Scientist: This site offers a binder exposed β-strand edges, with aromatic side chains lying among charged ones. How do you satisfy backbone hydrogen bonds, greasy surface and charge together? The target is the autoproteolytic subunit of translesion error-prone DNA polymerase V from Chitinophagaceae.

Its sequence: MGFPSPAADYIEDRIDLNEVLAPNPLSTFFFRNDGVNMVNAFIPPKALLVVDRSQTPVNGSIVVAVVNGEFVVRYLVINEIKCLLAAANPKVADIVLTGDFTAEIWGVVTGIVTQTKDLKPCTL

The starting 89-residue minibinder: GISSNDGELIITEKPAELYKKAGKLDDEIISYFMEVKEYIKKKYGLKDISNLVVKIRLVNGKYTYRAIFEDENGEEYEEIITVEDLLNQ

In silico complex, binder last:
């Protein structure tokens, strides 16, 4: 029995998180979130973000961007009226993309990994 | 102004070697990983280092590198490296 068949591979296949999270490894980077700006998007502090620089950001993408020389993590909102980097936290203001800001989208967040030890306990 | 520094890039040796092999050297951040590695080897007199992790933060448009690595005895070190440090070696 040299090599397993494709069906046997499915039975004994291990989940390889690199293949699940980084199907495009040459364009994939890891970013450690340390803020609270995106908590309502399931991105708490210490979450590890998988960032793909080969993807074109679209309306609703979560992106890593460079704004005024700093990394930020936000939703990209682009429609006929608005162009902004939105927070997923009602206490945090959105960043409106006018000509007053230097902003560059660095990559699209395609994965979020949070270890449960980094979550606050639910209070009962 | 609005200011929010939400985190840092984390680069380890395998992804950096993969990027270098594939000729993806157009990203300034990745090219500095190898320079940080050589800076550390020279500073600590090491032939090689293991488990190198470089955390890259962008502050006011400037990169700061936090290198976490182990020497040949398994002792862990952390060093904060600036672009100026790399240029002055």
């Amino acid at each position: 029995m040299g090599f397993p068949s494709p069906a046997a591979d499915y039975i004994e296949d291990r989940i390889d998180l690199n293949e699940v999270l980084a199907p495009n490894p040459l364009s994939t980077f890891f970013f450690r979130n340390d803020g609270v700006n995106m908590v309502n998007a399931f991105i708490p502090p210490k979450a590890l973000l998988v960032v793909d620089r080969s993807q074109t950001p679209v309306n609703g993408s979560i992106v890593v961007a460079v704004v005024n020389g700093e990394f930020v993590v936000r939703y990209l909102v682009i429609n006929e009226i608005k162009c902004l980097l939105a927070a997923a936290n009602p206490k945090v203001a959105d960043i409106v993309l006018t000509g007053d800001f230097t902003a560059e989208i660095w990559g699209v967040v395609t994965g979020i990994v949070t270890q449960t030890k980094d979550l606050k306990p639910c209070t009962l | 102004g609005i200011s929010s520094n939400d985190g840092e890039l984390i680069i380890t040796e395998k992804p950096a070697e993969l990027y270098k092999k594939a000729g993806k050297l157009d990203d300034e951040i990745i090219s500095y990983f190898m320079e940080v590695k050589e800076y550390i080897k020279k500073k600590y007199g090491l032939k090689d280092i293991s488990n190198l992790v470089v955390k890259i933060r962008l502050v006011n448009g400037k990169y700061t590198y936090r290198a976490i690595f182990e020497d040949e005895n398994g002792e862990e070190y952390e060093e904060i490296i600036t672009v100026e440090d790399l240029l002055n070696q």

Colleague: Every structure and binding effect here comes from computation, not measurement. The binder's first strand pairs with the target's backbone at F30 and R32, its helices cover target L26, F29 and W106, and its second strand reaches target F71.

Scientist: That design is our first reference. Binder I2, in a loop, rests on target I95 and F101. Where does I2→L land relative to the reference?

Colleague: On par, by prediction. Leucine holds no steady contact, suggesting that the isoleucine's contacts are dispensable.

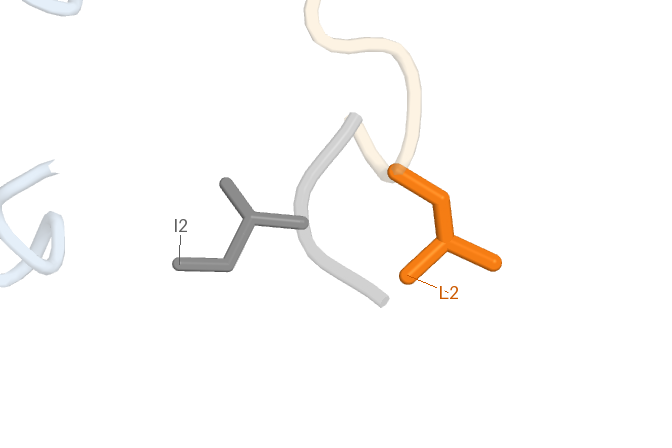
I2→L is overlaid with the old side chain gray and the new orange; target residues, blue elsewhere, are too distant to appear. The close-ups each come from a single predicted structure, whose polar contacts are dashed; the text follows the consensus of the predictions, so the two can differ.

Scientist: Binder D6 hydrogen-bonds to target D34, N37, F71 and V73, while strand residue L9 touches target F31, F71 and W106. How does D6→Y + L9→F affect the favourability of binding?

Colleague: It is predicted to be about unchanged. Tyrosine makes backbone bonds to target D34 and G35, and phenylalanine adds target F29. Extra packing may offset the lost hydrogen bonds.

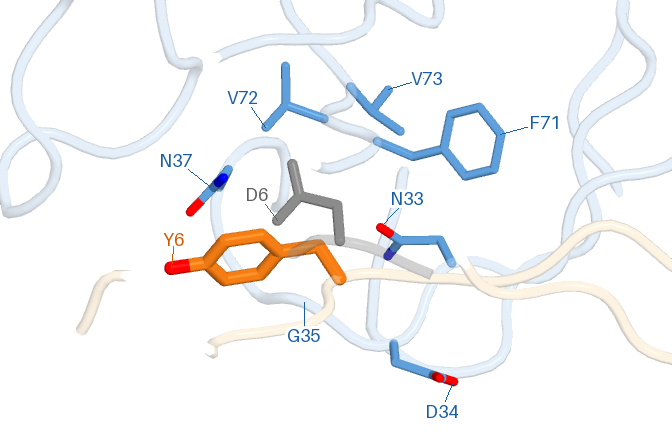
D6→Y is shown with target D34, G35, N37 and F71.

Scientist: Binder E8 pairs with target R32's backbone. In the first helix, L18 and Y19 touch target L26, with Y19 also reaching target T28 and F29. Does E8→D + L18→Q + Y19→E help or harm?

Colleague: It greatly harms predicted binding. The pose changes, aspartate takes the contacts binder D6 had, and both helix positions disengage. Polar replacements may suit that hydrophobic patch poorly, but no single mutation can be blamed.

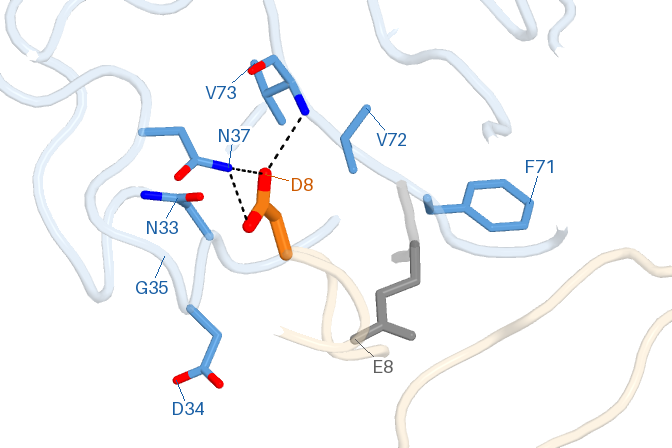
E8→D is overlaid near target D34, N37 and F71.

Scientist: Binder I10 pairs with target F30 and leans on R32. Is I10→L + Y19→N, which also replaces that helix tyrosine, a gain, a loss or neutral?

Colleague: Neutral, as modelled, with a shifted pose. Leucine keeps the pairing and adds packing against target F30, while asparagine bonds to target L26's backbone. The tyrosine seems replaceable in this combination.

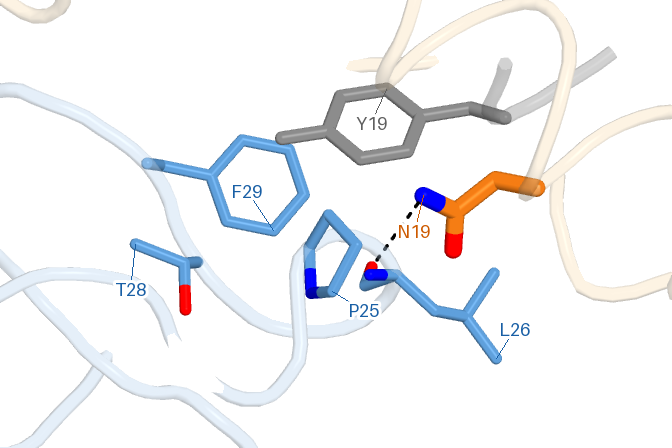
Y19→N is shown with target L26, T28 and F29.

Scientist: Binder L58, on the second strand, lies against target V66, G69, E70 and F71. Would I welcome or regret L58→K?

Colleague: Probably regret it; predicted binding worsens. Lysine touches only target G69, and its charge likely suits the valine and phenylalanine surface poorly.

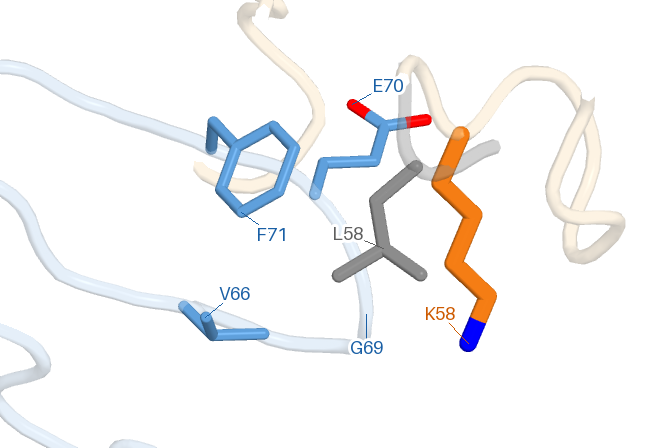
L58→K is shown with target V66, G69, E70 and F71.

Scientist: Binder G7's backbone bonds to target D34, while I10 and Y19 hold their original strand and helix contacts. Where does G7→E + I10→F + Y19→F land?

Colleague: Far below the reference in the prediction. No reliable pose emerges, so contacts cannot explain why.

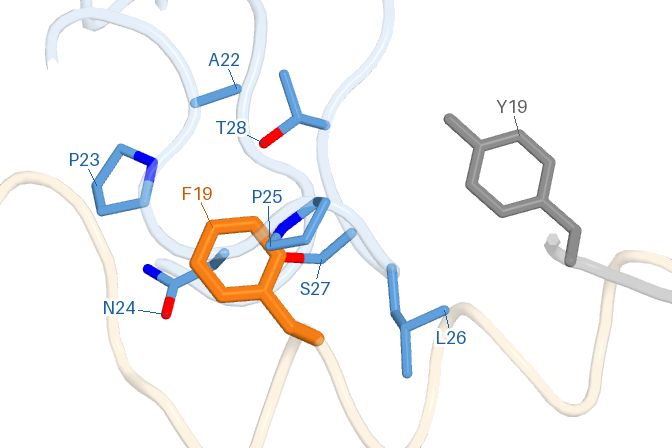
Y19→F is laid onto the earlier pose near target P25, L26 and T28.

Scientist: That glycine has no side chain to offer, and binder I80, on the fourth strand, has no steady target contact. How does G7→L + I80→F affect favourability?

Colleague: Computed favourability goes up, and this becomes the reference. Leucine nestles among target F31, N33, V64, F71, V72 and V73, while F80 stays unengaged. Filling a largely hydrophobic pocket is the likely reason, though the mutations arrive together.

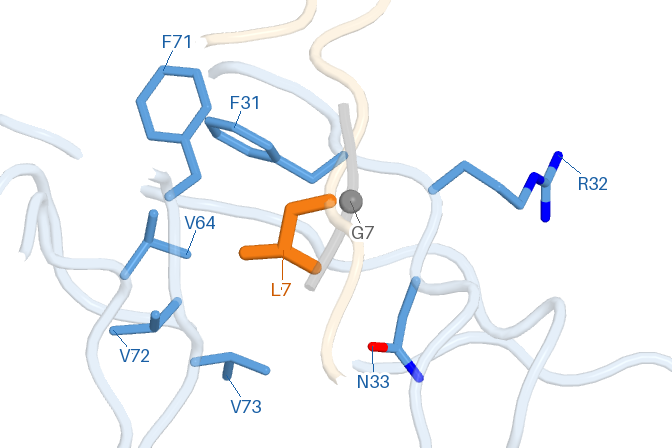
G7→L is shown with target F31, V64, F71 and V73.

Scientist: Binder L7 now occupies that pocket, while S3 and K37 have no lasting contacts. Does S3→P + L7→N + K37→R help or harm?

Colleague: It harms modelled binding. The pose shifts, and the proline and arginine stay unengaged. Asparagine touches target F31 and bonds to the backbone of D34 and F71, probably poor compensation for leucine's packing.

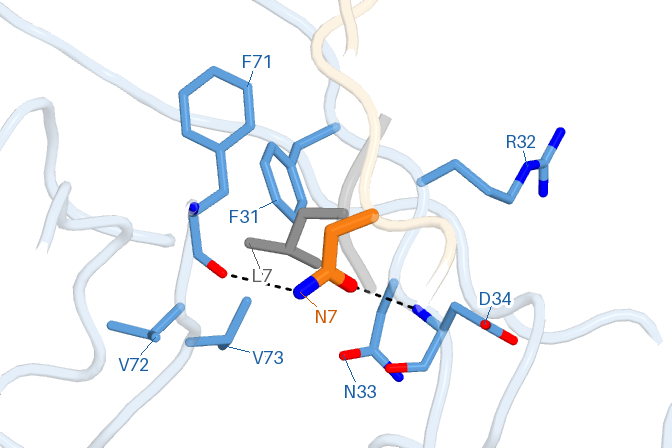
L7→N is shown with target F31, D34 and F71.

Scientist: Binder R57 forms a salt bridge with target D34, and N60 now grazes target G69 and E70. Adding the pocket position, is L7→F + R57→K + N60→D a gain, a loss or neutral?

Colleague: A large predicted loss. Phenylalanine stays in the pocket and reaches target L49, but the salt bridge disappears and aspartate sits near target E70. Crowding, lost attraction and repulsion could each contribute.

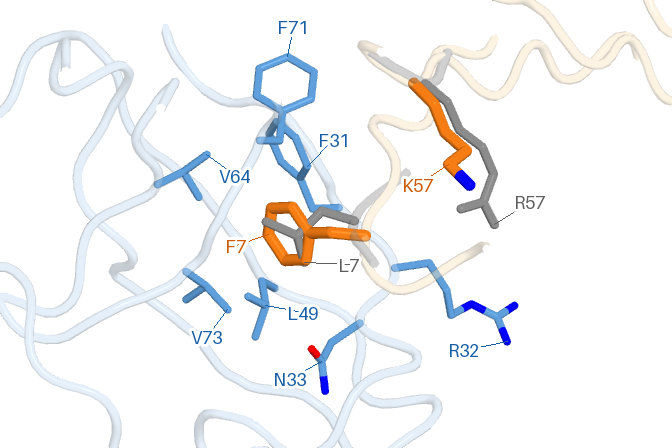
L7→F + R57→K is shown with target F31, L49, V64 and F71.

Scientist: Binder E8 pairs with target R32 but lies near the like-charged D34, and binder loop residue K24 brushes target L26. Would I welcome or regret E8→W + K24→F?

Colleague: Probably regret it; expected binding worsens. Tryptophan keeps the pairing, and phenylalanine meets target S27, F29, R53 and S54. However, binder Y19 and I29 lose contacts, so the new packing may come at the helices' expense.

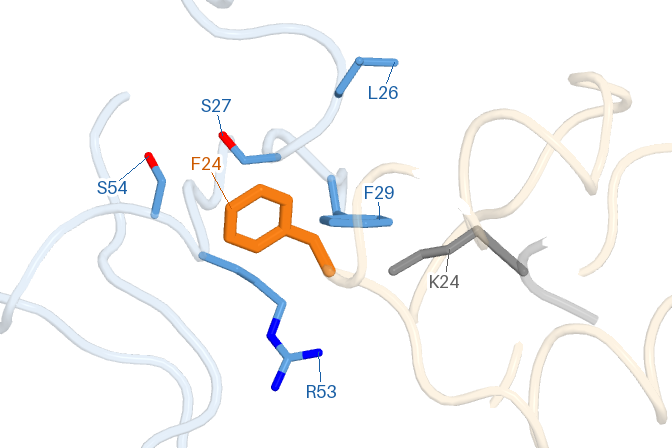
K24→F is overlaid near target S27, F29, R53 and S54.

Scientist: Where does S3→P alone land, given that the serine has no steady partner?

Colleague: On par, as computed. Proline touches target V67 and V72 without evident benefit. That suggests its companions drive the loss in the earlier triple mutation.

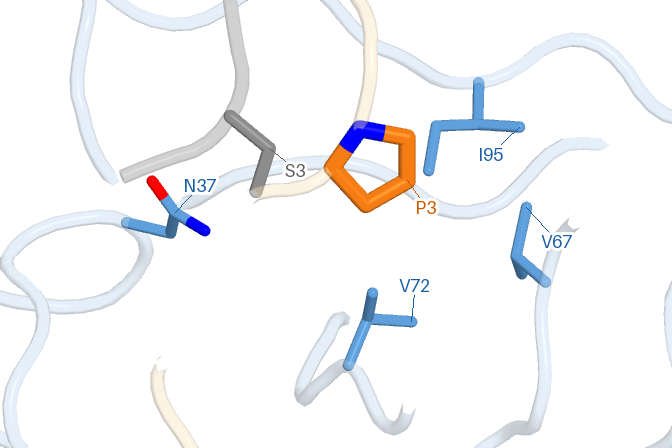
S3→P is shown with target V67 and V72.

Scientist: Binder V59 skims target G69, and E8 still pairs with target R32. How does E8→Y + V59→E affect favourability?

Colleague: It is essentially unaffected in the model. Tyrosine keeps the pairing and adds packing against target R32, while glutamate only skims G69. The added contact brings no apparent net reward.

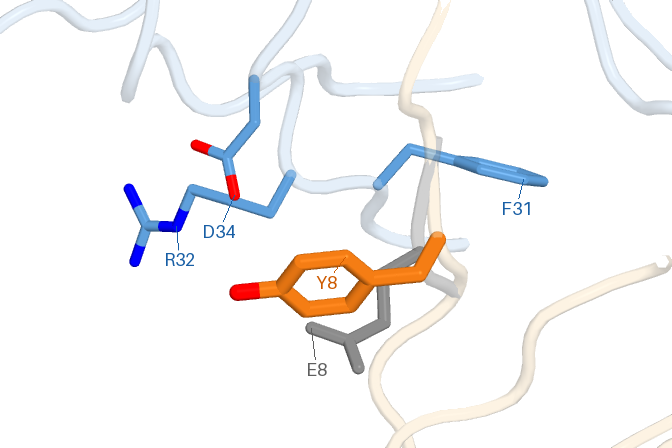
E8→Y is shown with target F31, R32 and D34.

Scientist: Binder S4 is unengaged, I29 in the second helix touches target W106, and V59 skims target G69. Does S4→D + I29→P + V59→I help or harm?

Colleague: It helps predicted binding, and all three enter the reference. Proline contacts both target F29 and W106, aspartate brushes target N37, and isoleucine still skims G69. Binder Y63 also meets target F71. Better aromatic coverage may explain it, but the credit cannot be divided.

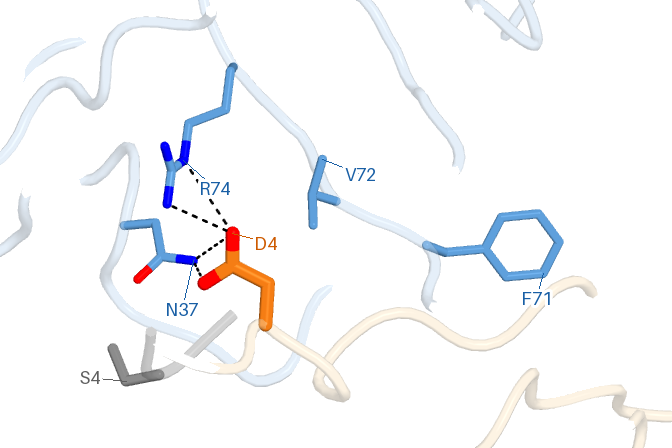
S4→D is overlaid near target N37, V72 and R74.

Scientist: Back to binder L7, among target F31, V64, F71 and V73. Is L7→A a gain, a loss or neutral?

Colleague: A predicted loss. Alanine reaches only target F31, and binder P29 loses its aromatic contacts. This lone mutation supports the idea that the pocket needs leucine's bulk.

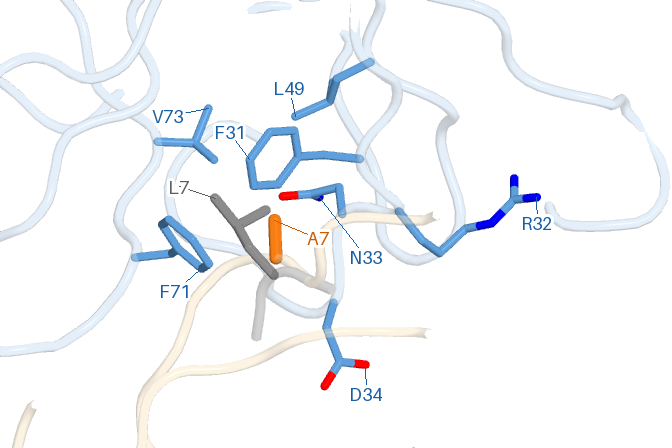
L7→A is shown with target F31, F71 and V73.

Scientist: Binder E8 retains its backbone pairing with target R32. Would I welcome or regret E8→Y alone?

Colleague: Probably regret it; computed binding worsens. Tyrosine again lies against target R32, but binder L9 loses target W106 and binder P29 loses target F29. Given the neutral result alongside V59→E, its effect may depend on the surrounding sequence.

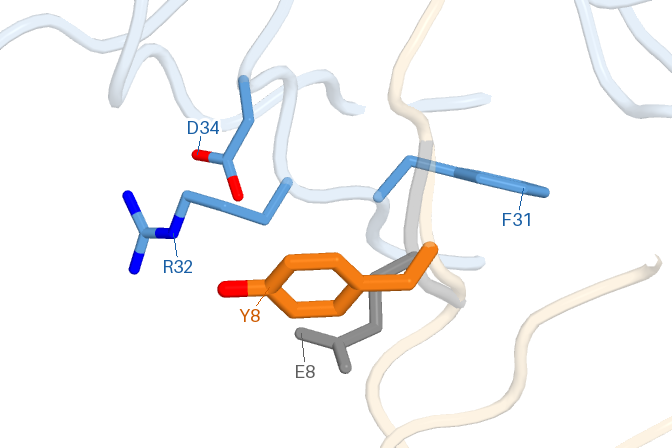
E8→Y appears beside target F31, R32 and D34.

Scientist: Binder I2 is now unengaged, while Y19 bonds to target L26's backbone and covers L26 and F29. With the same strand mutation, where does I2→Q + E8→Y + Y19→I land?

Colleague: Far below the reference, by prediction. The new tyrosine touches target R32 and D34, but neither glutamine nor isoleucine holds a contact. The pose shifts, and binder R57's salt bridge and some L9 packing vanish. These losses plausibly add up.

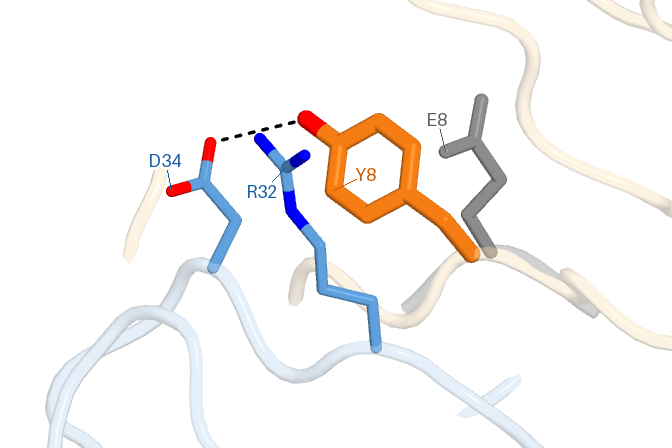
E8→Y is shown with target R32 and D34.

Scientist: Binder P15, in the first helix, has no steady partner. How does P15→Q affect favourability?

Colleague: Predicted favourability goes up, making this the reference. Glutamine hydrogen-bonds to target T28's backbone, which proline's side chain cannot do. That probably secures the helix, although binder L7 loses contact with target F31.

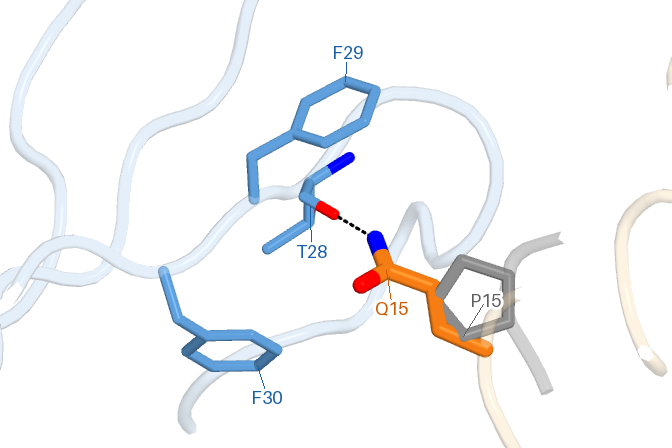
P15→Q is shown with target T28, F29 and F30.

Scientist: Binder I2 remains unengaged. Does I2→L help or harm here?

Colleague: Neither, really, in the prediction. Leucine finds no lasting contact either, so the reference stands.

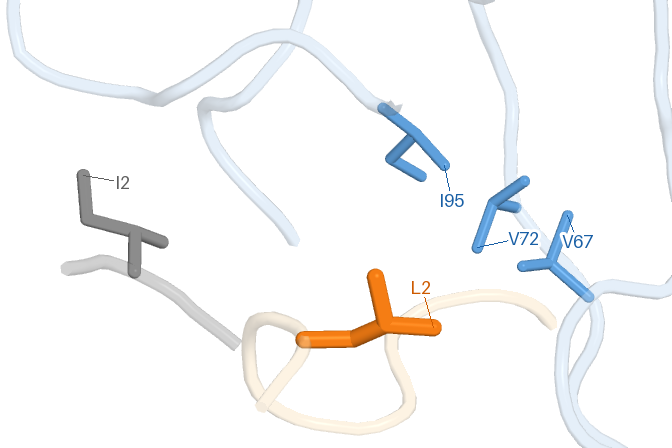
I2→L is overlaid near target V67, V72 and I95.

Scientist: Which design is best overall?

Colleague: The one carrying S4→D + G7→L + P15→Q + I29→P + V59→I + I80→F. Its predicted binding is far better than the start's, with a confidently modelled interface.

Its sequence: GISDNDLELIITEKQAELYKKAGKLDDEPISYFMEVKEYIKKKYGLKDISNLVVKIRLINGKYTYRAIFEDENGEEYEEFITVEDLLNQ

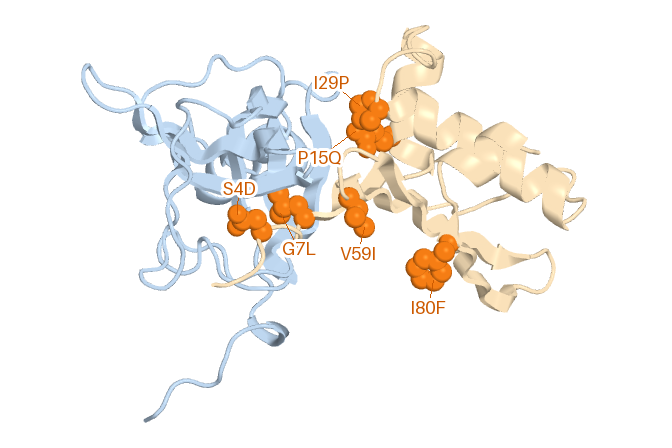
The final complex shows the target in pale blue, the binder in pale orange and the changed side chains as orange spheres.

Scientist: So what does this target want from a binder?

Colleague: The predictions favour backbone pairing from binder positions 6, 8 and 10 to target D34, R32 and F30, with hydrophobic side chains alongside. Leucine at binder position 7 fills the pocket by target V64, F71 and V73, and L58 covers target V66 and F71. Binder L9 and P29 cover target F29 and W106, while Y19 covers target L26. For polar support, they favour a hydrogen-bond donor such as glutamine at binder position 15, and probably R57's salt bridge to target D34.

They disfavour small or polar residues at binder position 7 and lysine at 58, and aromatics at 8 bring no gain. Phenylalanine at 7, an acid near target E70 and losing position 19's contacts are suspect, though seen only in combinations. New contacts look most useful when the existing strand and helix contacts largely survive.